Nanobody design against an Actinospica anti-sigma factor antagonist

The target is an anti-sigma factor antagonist from Actinospica, possibly a single domain of the full protein. The site spans helices, a strand and loops toward its C-terminal end, mixing charged and hydrophobic side chains.

Target sequence: MASMSVASAFDVRIDRSARQTVVRLIGELDLATCEHMRQAVADDALWDAPVVFDLSALKFCDSSGLRELLDLHRRAAARETPLRLAGVSAEVNRVFELTGALQYFDVYPDVAEALADPAQGSDSGSAGKSADSPES

Starting nanobody: EVQLVESGGGLVQPGGSLRLSCVGSGRGFSINYMGWYRQAPGQEPEFLARIFNTGTTKYADSVKGRFTISRDLAKSTVYLQMDYLKPEDTAVYYCNAYTSWSQGKAWGQGTQVTVSS

This is the structural model for those sequences.
Amino acid sequence: MASMSVASAFDVRIDRSARQTVVRLIGELDLATCEHMRQAVADDALWDAPVVFDLSALKFCDSSGLRELLDLHRRAAARETPLRLAGVSAEVNRVFELTGALQYFDVYPDVAEALADPAQGSDSGSAGKSADSPES
Amino acid sequence: EVQLVESGGGLVQPGGSLRLSCVGSGRGFSINYMGWYRQAPGQEPEFLARIFNTGTTKYADSVKGRFTISRDLAKSTVYLQMDYLKPEDTAVYYCNAYTSWSQGKAWGQGTQVTVSS
Repeated sequence: MASMSVASAFDVRIDRSARQTVVRLIGELDLATCEHMRQAVADDALWDAPVVFDLSALKFCDSSGLRELLDLHRRAAARETPLRLAGVSAEVNRVFELTGALQYFDVYPDVAEALADPAQGSDSGSAGKSADSPES
Repeated sequence: EVQLVESGGGLVQPGGSLRLSCVGSGRGFSINYMGWYRQAPGQEPEFLARIFNTGTTKYADSVKGRFTISRDLAKSTVYLQMDYLKPEDTAVYYCNAYTSWSQGKAWGQGTQVTVSS
């Protein structure tokens, strides 16, 4: 059997529904893994519904990784599809801050909040979403 | 460490307007969004509006067309312009902010808005 690599693997898991898609990024997004990222999100059908990228398991992102994320922004904008990021660690967010990338991403604390927020260009927001409760 | 202070609440007649302000202070953290909630006694908190660092705004259906969120990045301040106020808008209004920190969100202490004849 061919040996399987277990070193710092990068993985993408996509959970689609008719109303929204959640894409989880897992591991390290860098020069060595950016091709895997590109292949995993290559299908333009991804942009047929609002998309949340869950970065909570993303441990590392360098300049190559950032370019892949900015490409997502560009593709979403071209399709006028809402794109949201969720669970961005303080360290990854610092990369966004230092490079000026924060201006391109609506960043949420977690997927639950990103899914509950009204869609861009939609007036269907909901009261009572628990992720934003003052009593937390 | 981020602290938020709301102001601008008060008593106003139905049909009137108020402008709420929320000033953020504390160590310089990147704020990903700021927003407003309200809570009437015995009710769950209600989301009203949010503005992201991108400039994207979001509104609850209950206030769209009447409330406008805006910001002044130089002053670390977010505003909520409330027009055509109704008695049903009576509540404590809270500002919140999400930063990149793992502890998440900051909340203000709230400002009372009362809409009554």

All structures and binding effects here come from computation, not measurement. Numbering is sequential along each chain and follows no antibody scheme. Every substitution is in the binder, and each candidate is built on and compared with the reference, the best design so far.

The first candidate changes lysine 58 to asparagine in CDR2, and its predicted binding is stronger than the starting design's. The lysine sits near the target's Arg84, so removing its charge plausibly relieves repulsion. In a shifted pose, asparagine hydrogen-bonds to the target's Asp117 and Gln120 backbone, while binder Phe47 gains contact with target Pro118. This becomes the reference.

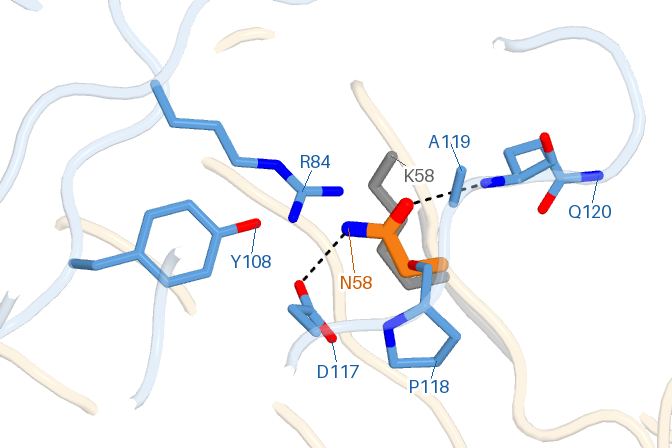
Lysine 58 to asparagine near target Arg84, Asp117 and Gln120, with the old side chain gray, the new one orange and target residues blue. In every panel, a dashed line is a polar contact in that particular model; some don't hold up in repeat predictions, and the text doesn't count them.

Combining asparagine 53 to alanine in CDR2 with serine 100 to alanine and tryptophan 101 to serine in CDR3 is a predicted improvement. Ala53 rests against target Leu102, which the asparagine only grazed. Ala100 keeps contact with target Asn93 but gives up a hydrogen bond to the Val88 backbone. Ser101 replaces a bulky, scarcely engaged ring and hydrogen-bonds to target Asn93 and Glu97. All three carry forward, with their separate contributions unresolved.

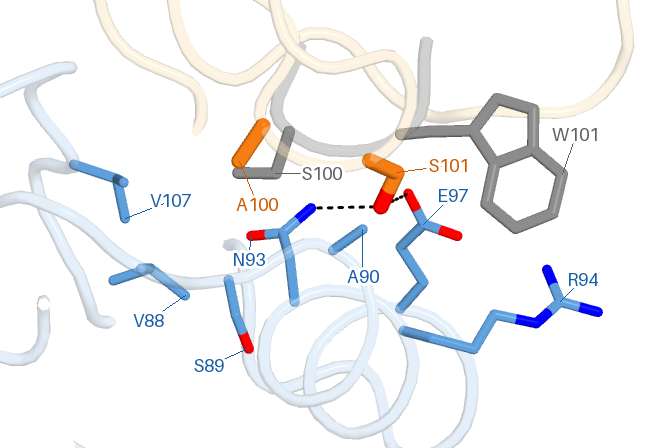
Serine 100 to alanine and tryptophan 101 to serine, with target Val88, Asn93 and Glu97.

With alanine 100 back to serine, estimated affinity is far lower than the reference's. Either residue touches target Asn93, but binder Ser101 now loses its hydrogen bond to target Glu97, and binder Asp61 approaches the like-charged target Asp123. Alanine may position the loop better for its neighbor, and it stays.

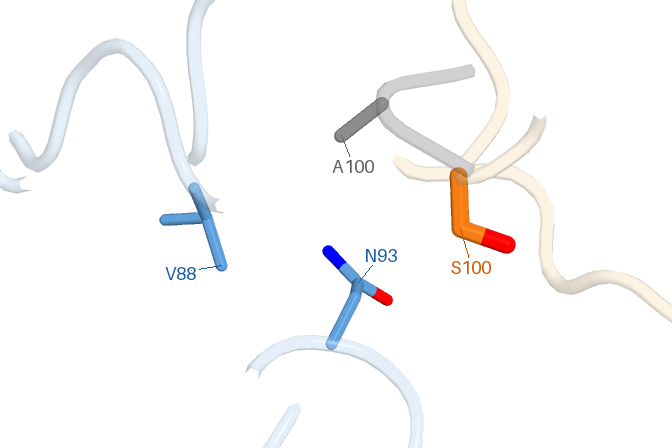
Alanine 100 to serine beside target Val88 and Asn93.

If we introduce asparagine 32 to histidine in CDR1, alanine 100 to lysine and serine 101 to histidine, we see much looser modelled binding. His32 preserves the contacts with target Asn93 and Val107, and Lys100 adds a salt bridge to Glu97. However, His101 makes no lasting contact, and binder Ala53 leaves target Leu102. The new charge pair apparently cannot make up for these losses, so the reference stands.

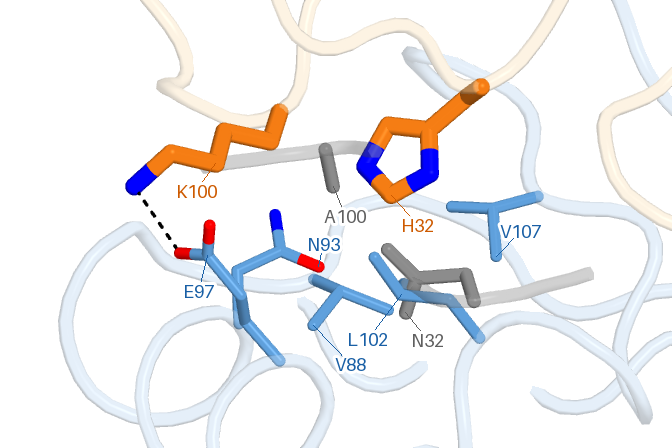
Alanine 100 to lysine and asparagine 32 to histidine among target Asn93, Glu97, Leu102 and Val107.

Change phenylalanine 52 to tyrosine in CDR2 and serine 101 to isoleucine, and the prediction is a steep decline in binding. Tyr52 still lies against target Asp106 and Tyr108 and adds hydrogen bonds to Tyr108 and Asp117. Ile101 touches target Asn93 but has no hydroxyl to replace serine's hydrogen bonds. The pose moves, and binder Thr56 stops packing against target Asp106. Either substitution could be responsible, and neither is kept.

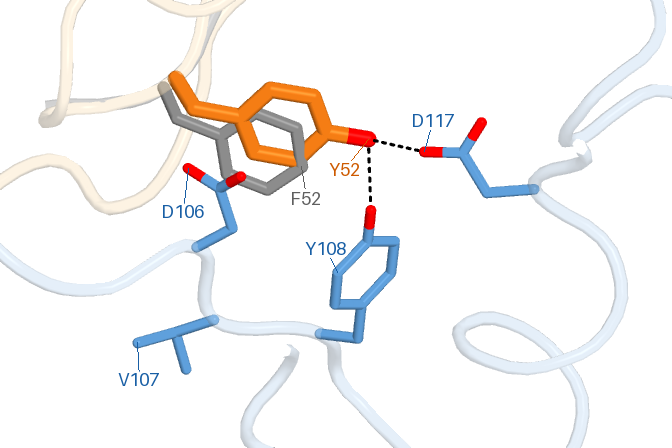
Phenylalanine 52 to tyrosine, with target Asp106, Tyr108 and Asp117.

Given tyrosine 33 to aspartate in CDR1, the binder is expected to bind much worse. The tyrosine lies against target Pro109 and Glu113 and hydrogen-bonds to the glutamate, whereas the variant has no reliable bound structure. Aspartate removes the ring and brings negative charge toward an acidic patch, and both probably hurt. Tyr33 stays.

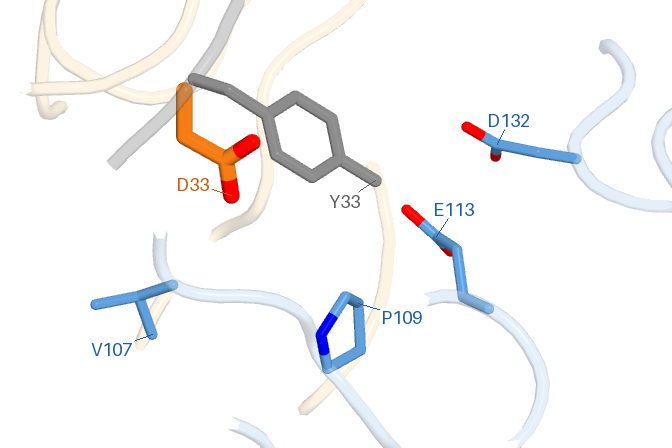
Tyrosine 33 to aspartate near target Pro109 and Glu113, with the variant laid onto the earlier design's pose.

The next candidate changes glycine 28 to alanine in CDR1, and its computed binding is on par with the reference's. Neither residue makes sustained contact with the target, which likely explains why an added methyl group matters little. Glycine is retained.

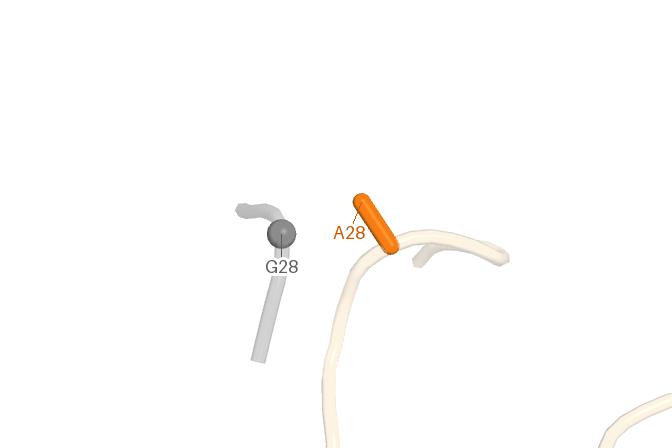
Glycine 28 to alanine, with the old binder laid onto the new pose and no target residue close enough to draw.

Together, phenylalanine 29 to tyrosine in CDR1, threonine 54 to aspartate in CDR2 and tyrosine 98 to asparagine in CDR3 are a large step backward in predicted binding. No dependable pose emerges. In the reference, Phe29 only brushes the target, but Thr54 nestles along target residues Gln103 to Asp106, hydrogen-bonding to that aspartate, and Tyr98 covers target Val107, Tyr108 and Pro109. Repulsion from Asp106 and loss of the ring are both plausible causes. The set is dropped.

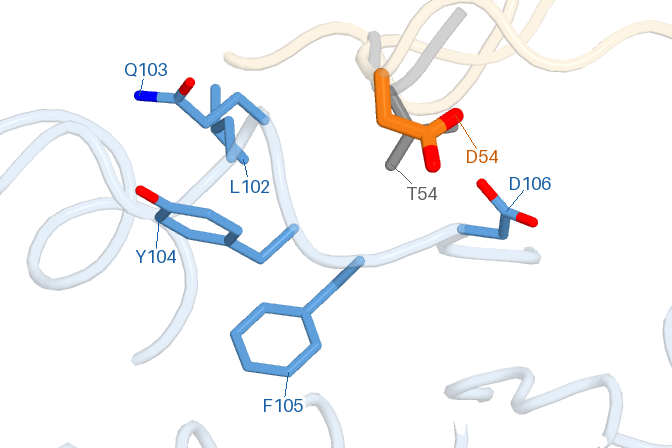
Threonine 54 to aspartate beside target Leu102 through Asp106, with the variant laid onto the earlier design's pose.

For phenylalanine 29 to tyrosine, threonine 54 to arginine and tyrosine 98 to valine, estimated affinity falls far below the reference's. Tyr29 is unengaged, Arg54 forms a salt bridge with target Asp106, and Val98 keeps only Pro109 of the tyrosine's partners. As the pose shifts, binder Asn32 and Ser101 lose their respective hydrogen bonds to target Asn93 and Glu97. A complementary charge does not rescue this combination, and the reference holds.

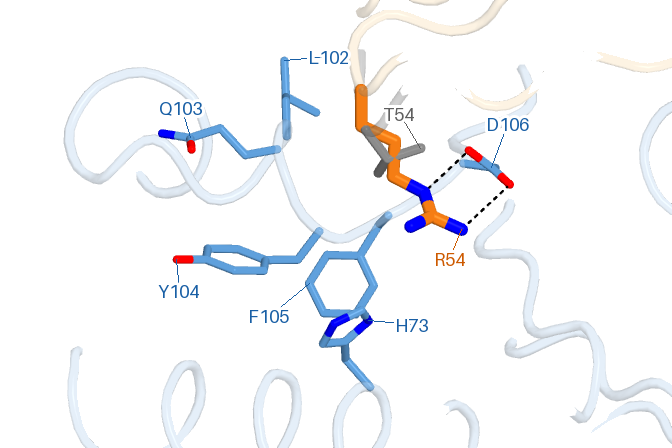
Threonine 54 to arginine, with target Gln103, Tyr104, Phe105 and Asp106.

If we introduce tyrosine 98 to glutamate alone, modelled binding becomes much looser. Glutamate finds no steady partner, and the binder repositions. Its Tyr33 leaves target Pro109, and its Asn32 trades its usual contacts for a hydrogen bond to the target's Val107 backbone. This suggests that the ring both covers a largely hydrophobic patch and steadies CDR1, so Tyr98 stays.

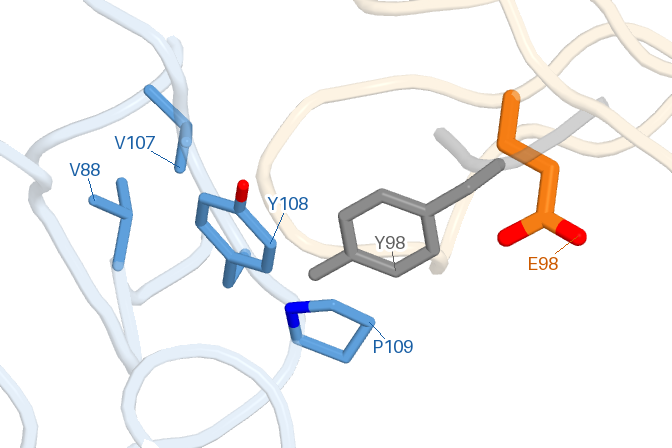
Tyrosine 98 to glutamate near target Val107, Tyr108 and Pro109.

Introduce phenylalanine 29 to tyrosine with arginine 50 to lysine in CDR2, and there is no real shift in predicted binding. Tyr29 reaches target Arg94, while Lys50 maintains arginine's salt bridges to target Glu113 and Asp117. Either positive side chain seems to serve here, and the result points toward positions 54 and 98 as the trouble in the earlier Tyr29 combinations. The reference is unchanged.

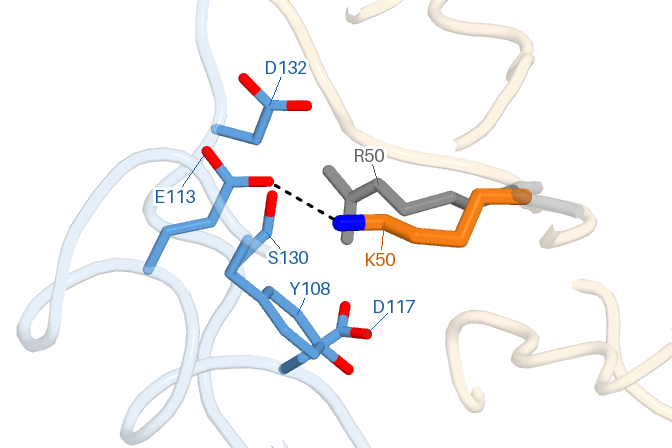
Arginine 50 to lysine, with target Tyr108, Glu113 and Asp117.

Given phenylalanine 29 to serine and asparagine 58 to leucine, the binder is expected to bind better. Ser29, like the phenylalanine, only skims target Glu97. Leu58 stays against target Asp117 without asparagine's hydrogen bond, so that bond appears dispensable. The contacts do not explain the gain or show which substitution provides it. Both enter the reference.

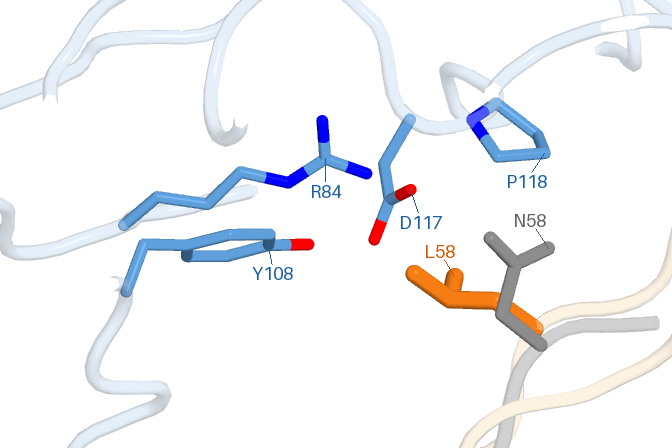
Asparagine 58 to leucine among target Arg84, Tyr108, Asp117 and Pro118.

Another candidate combines phenylalanine 52 to histidine, threonine 54 to valine and, in CDR3, asparagine 96 to phenylalanine, and its computed binding is far weaker. Its placement is too uncertain to read contacts. Histidine puts a more polar ring where phenylalanine meets target Tyr108, valine lacks the hydroxyl that threonine offers target Asp106, and Phe96 adds bulk where asparagine hardly reaches target Asp132. Any of these could contribute, and none is kept.

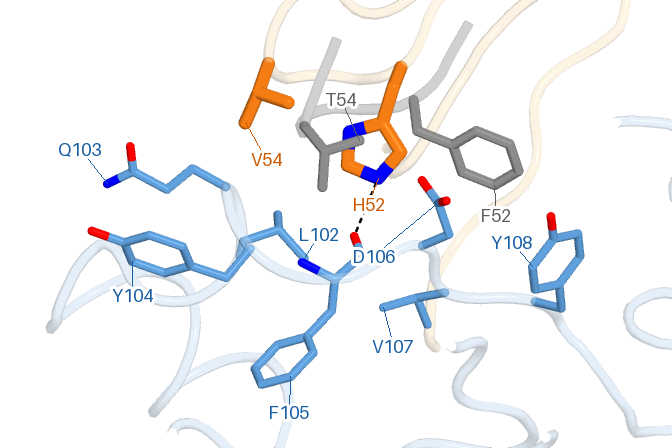
Phenylalanine 52 to histidine and threonine 54 to valine along target Leu102 through Tyr108.

Pairing tyrosine 33 to isoleucine with phenylalanine 52 to methionine is a major predicted setback. In a rearranged pose, Ile33 meets target Asp106 and Tyr108 instead of Pro109 and Glu113, and Met52 exchanges Tyr108 for Ala119. CDR1 gains hydrogen bonds elsewhere, but binder Arg50 loses its salt bridge to target Glu113. Hydrophobicity alone apparently cannot replace this pair of rings, and both are retained.

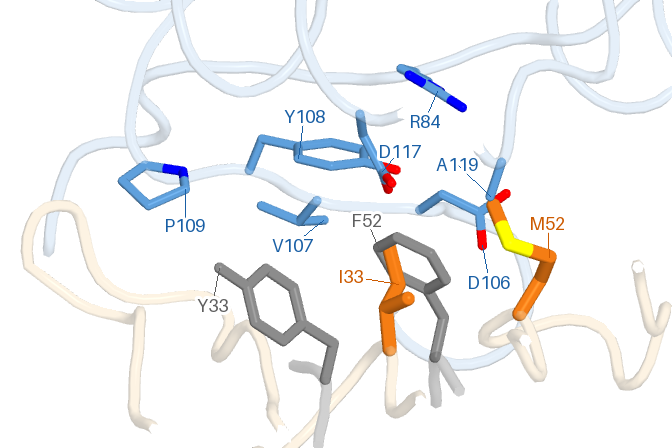
Tyrosine 33 to isoleucine and phenylalanine 52 to methionine, with target Asp106, Tyr108, Pro109 and Ala119.

With phenylalanine 52 to lysine and, in CDR3, glutamine 103 to aspartate, estimated affinity is much lower. Lys52 keeps phenylalanine's partners and adds a salt bridge to target Asp117, but Asp103 loses glutamine's hydrogen bond to the target's Val88 backbone. The pose shifts, binder Phe47 leaves target Pro118, and binder Arg27 nears the like-charged target Arg94. These changes may outweigh the new charge pair, and the reference stands.

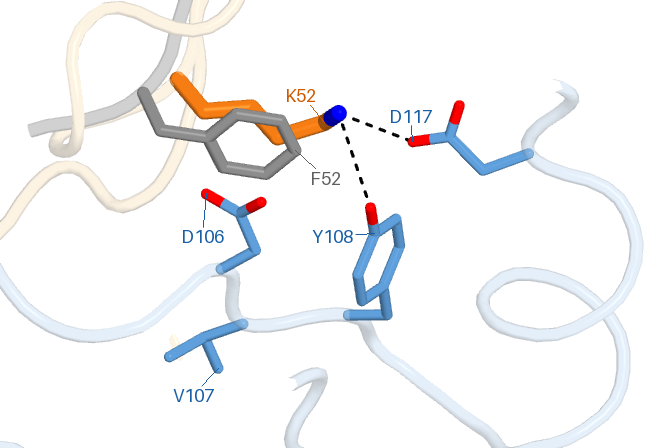
Phenylalanine 52 to lysine near target Asp106, Tyr108 and Asp117.

If we introduce tyrosine 33 to valine and tyrosine 98 to asparagine, we see far looser predicted binding, with no trustworthy pose. Both rings that flank target Pro109 are gone, along with the hydroxyl that bonds to Glu113. The short replacements probably cannot cover that surface, and neither carries forward.

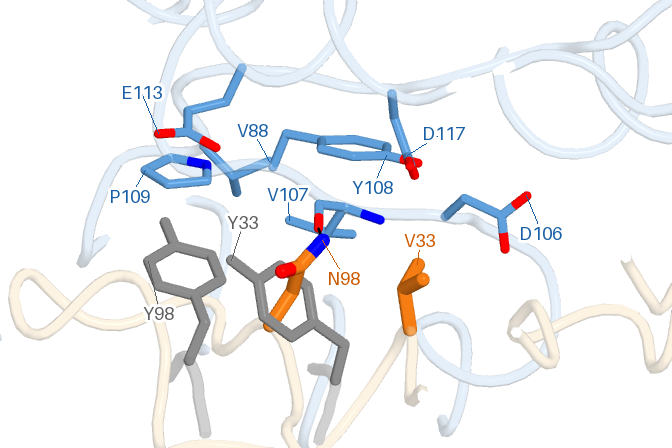
Tyrosine 33 to valine and tyrosine 98 to asparagine around target Val107 through Pro109 and Glu113, with the variant laid onto the earlier design's pose.

The best design overall carries Ser29, Ala53, Leu58, Ala100 and Ser101. It is predicted to bind far better than the start, with a confidently modelled interface.

Final nanobody: EVQLVESGGGLVQPGGSLRLSCVGSGRGSSINYMGWYRQAPGQEPEFLARIFATGTTLYADSVKGRFTISRDLAKSTVYLQMDYLKPEDTAVYYCNAYTASSQGKAWGQGTQVTVSS

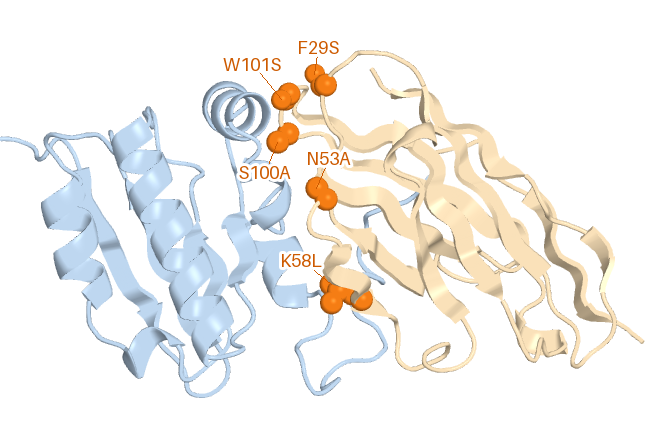
The whole final complex, with the target pale blue, the binder pale orange and side chains that differ from the start as orange spheres.

The predictions favor an aromatic center, with binder Tyr33, Phe52 and Tyr98 covering the target from Asp106 to Pro109, and Tyr33 also bonding to Glu113. Beside it, they favor arginine or lysine at binder position 50 for target Glu113 and Asp117, threonine at 54 for target Asp106, and an uncharged residue at 58 near target Arg84. Small side chains suit the remaining edge: binder Ala53 against target Leu102, and Ala100 and Ser101 at the helix bearing target Asn93 and Glu97. The evidence for positions 50, 52, 53, 54 and 101 comes only from combined substitutions. Binder positions 28 and 29 appear tolerant.

The models argue against acidic residues at binder positions 33 and 98, lysine at 58, and serine at 100 alongside Ser101. They also discourage buying a new salt bridge or hydrogen bond at the cost of the existing packing and polar contacts.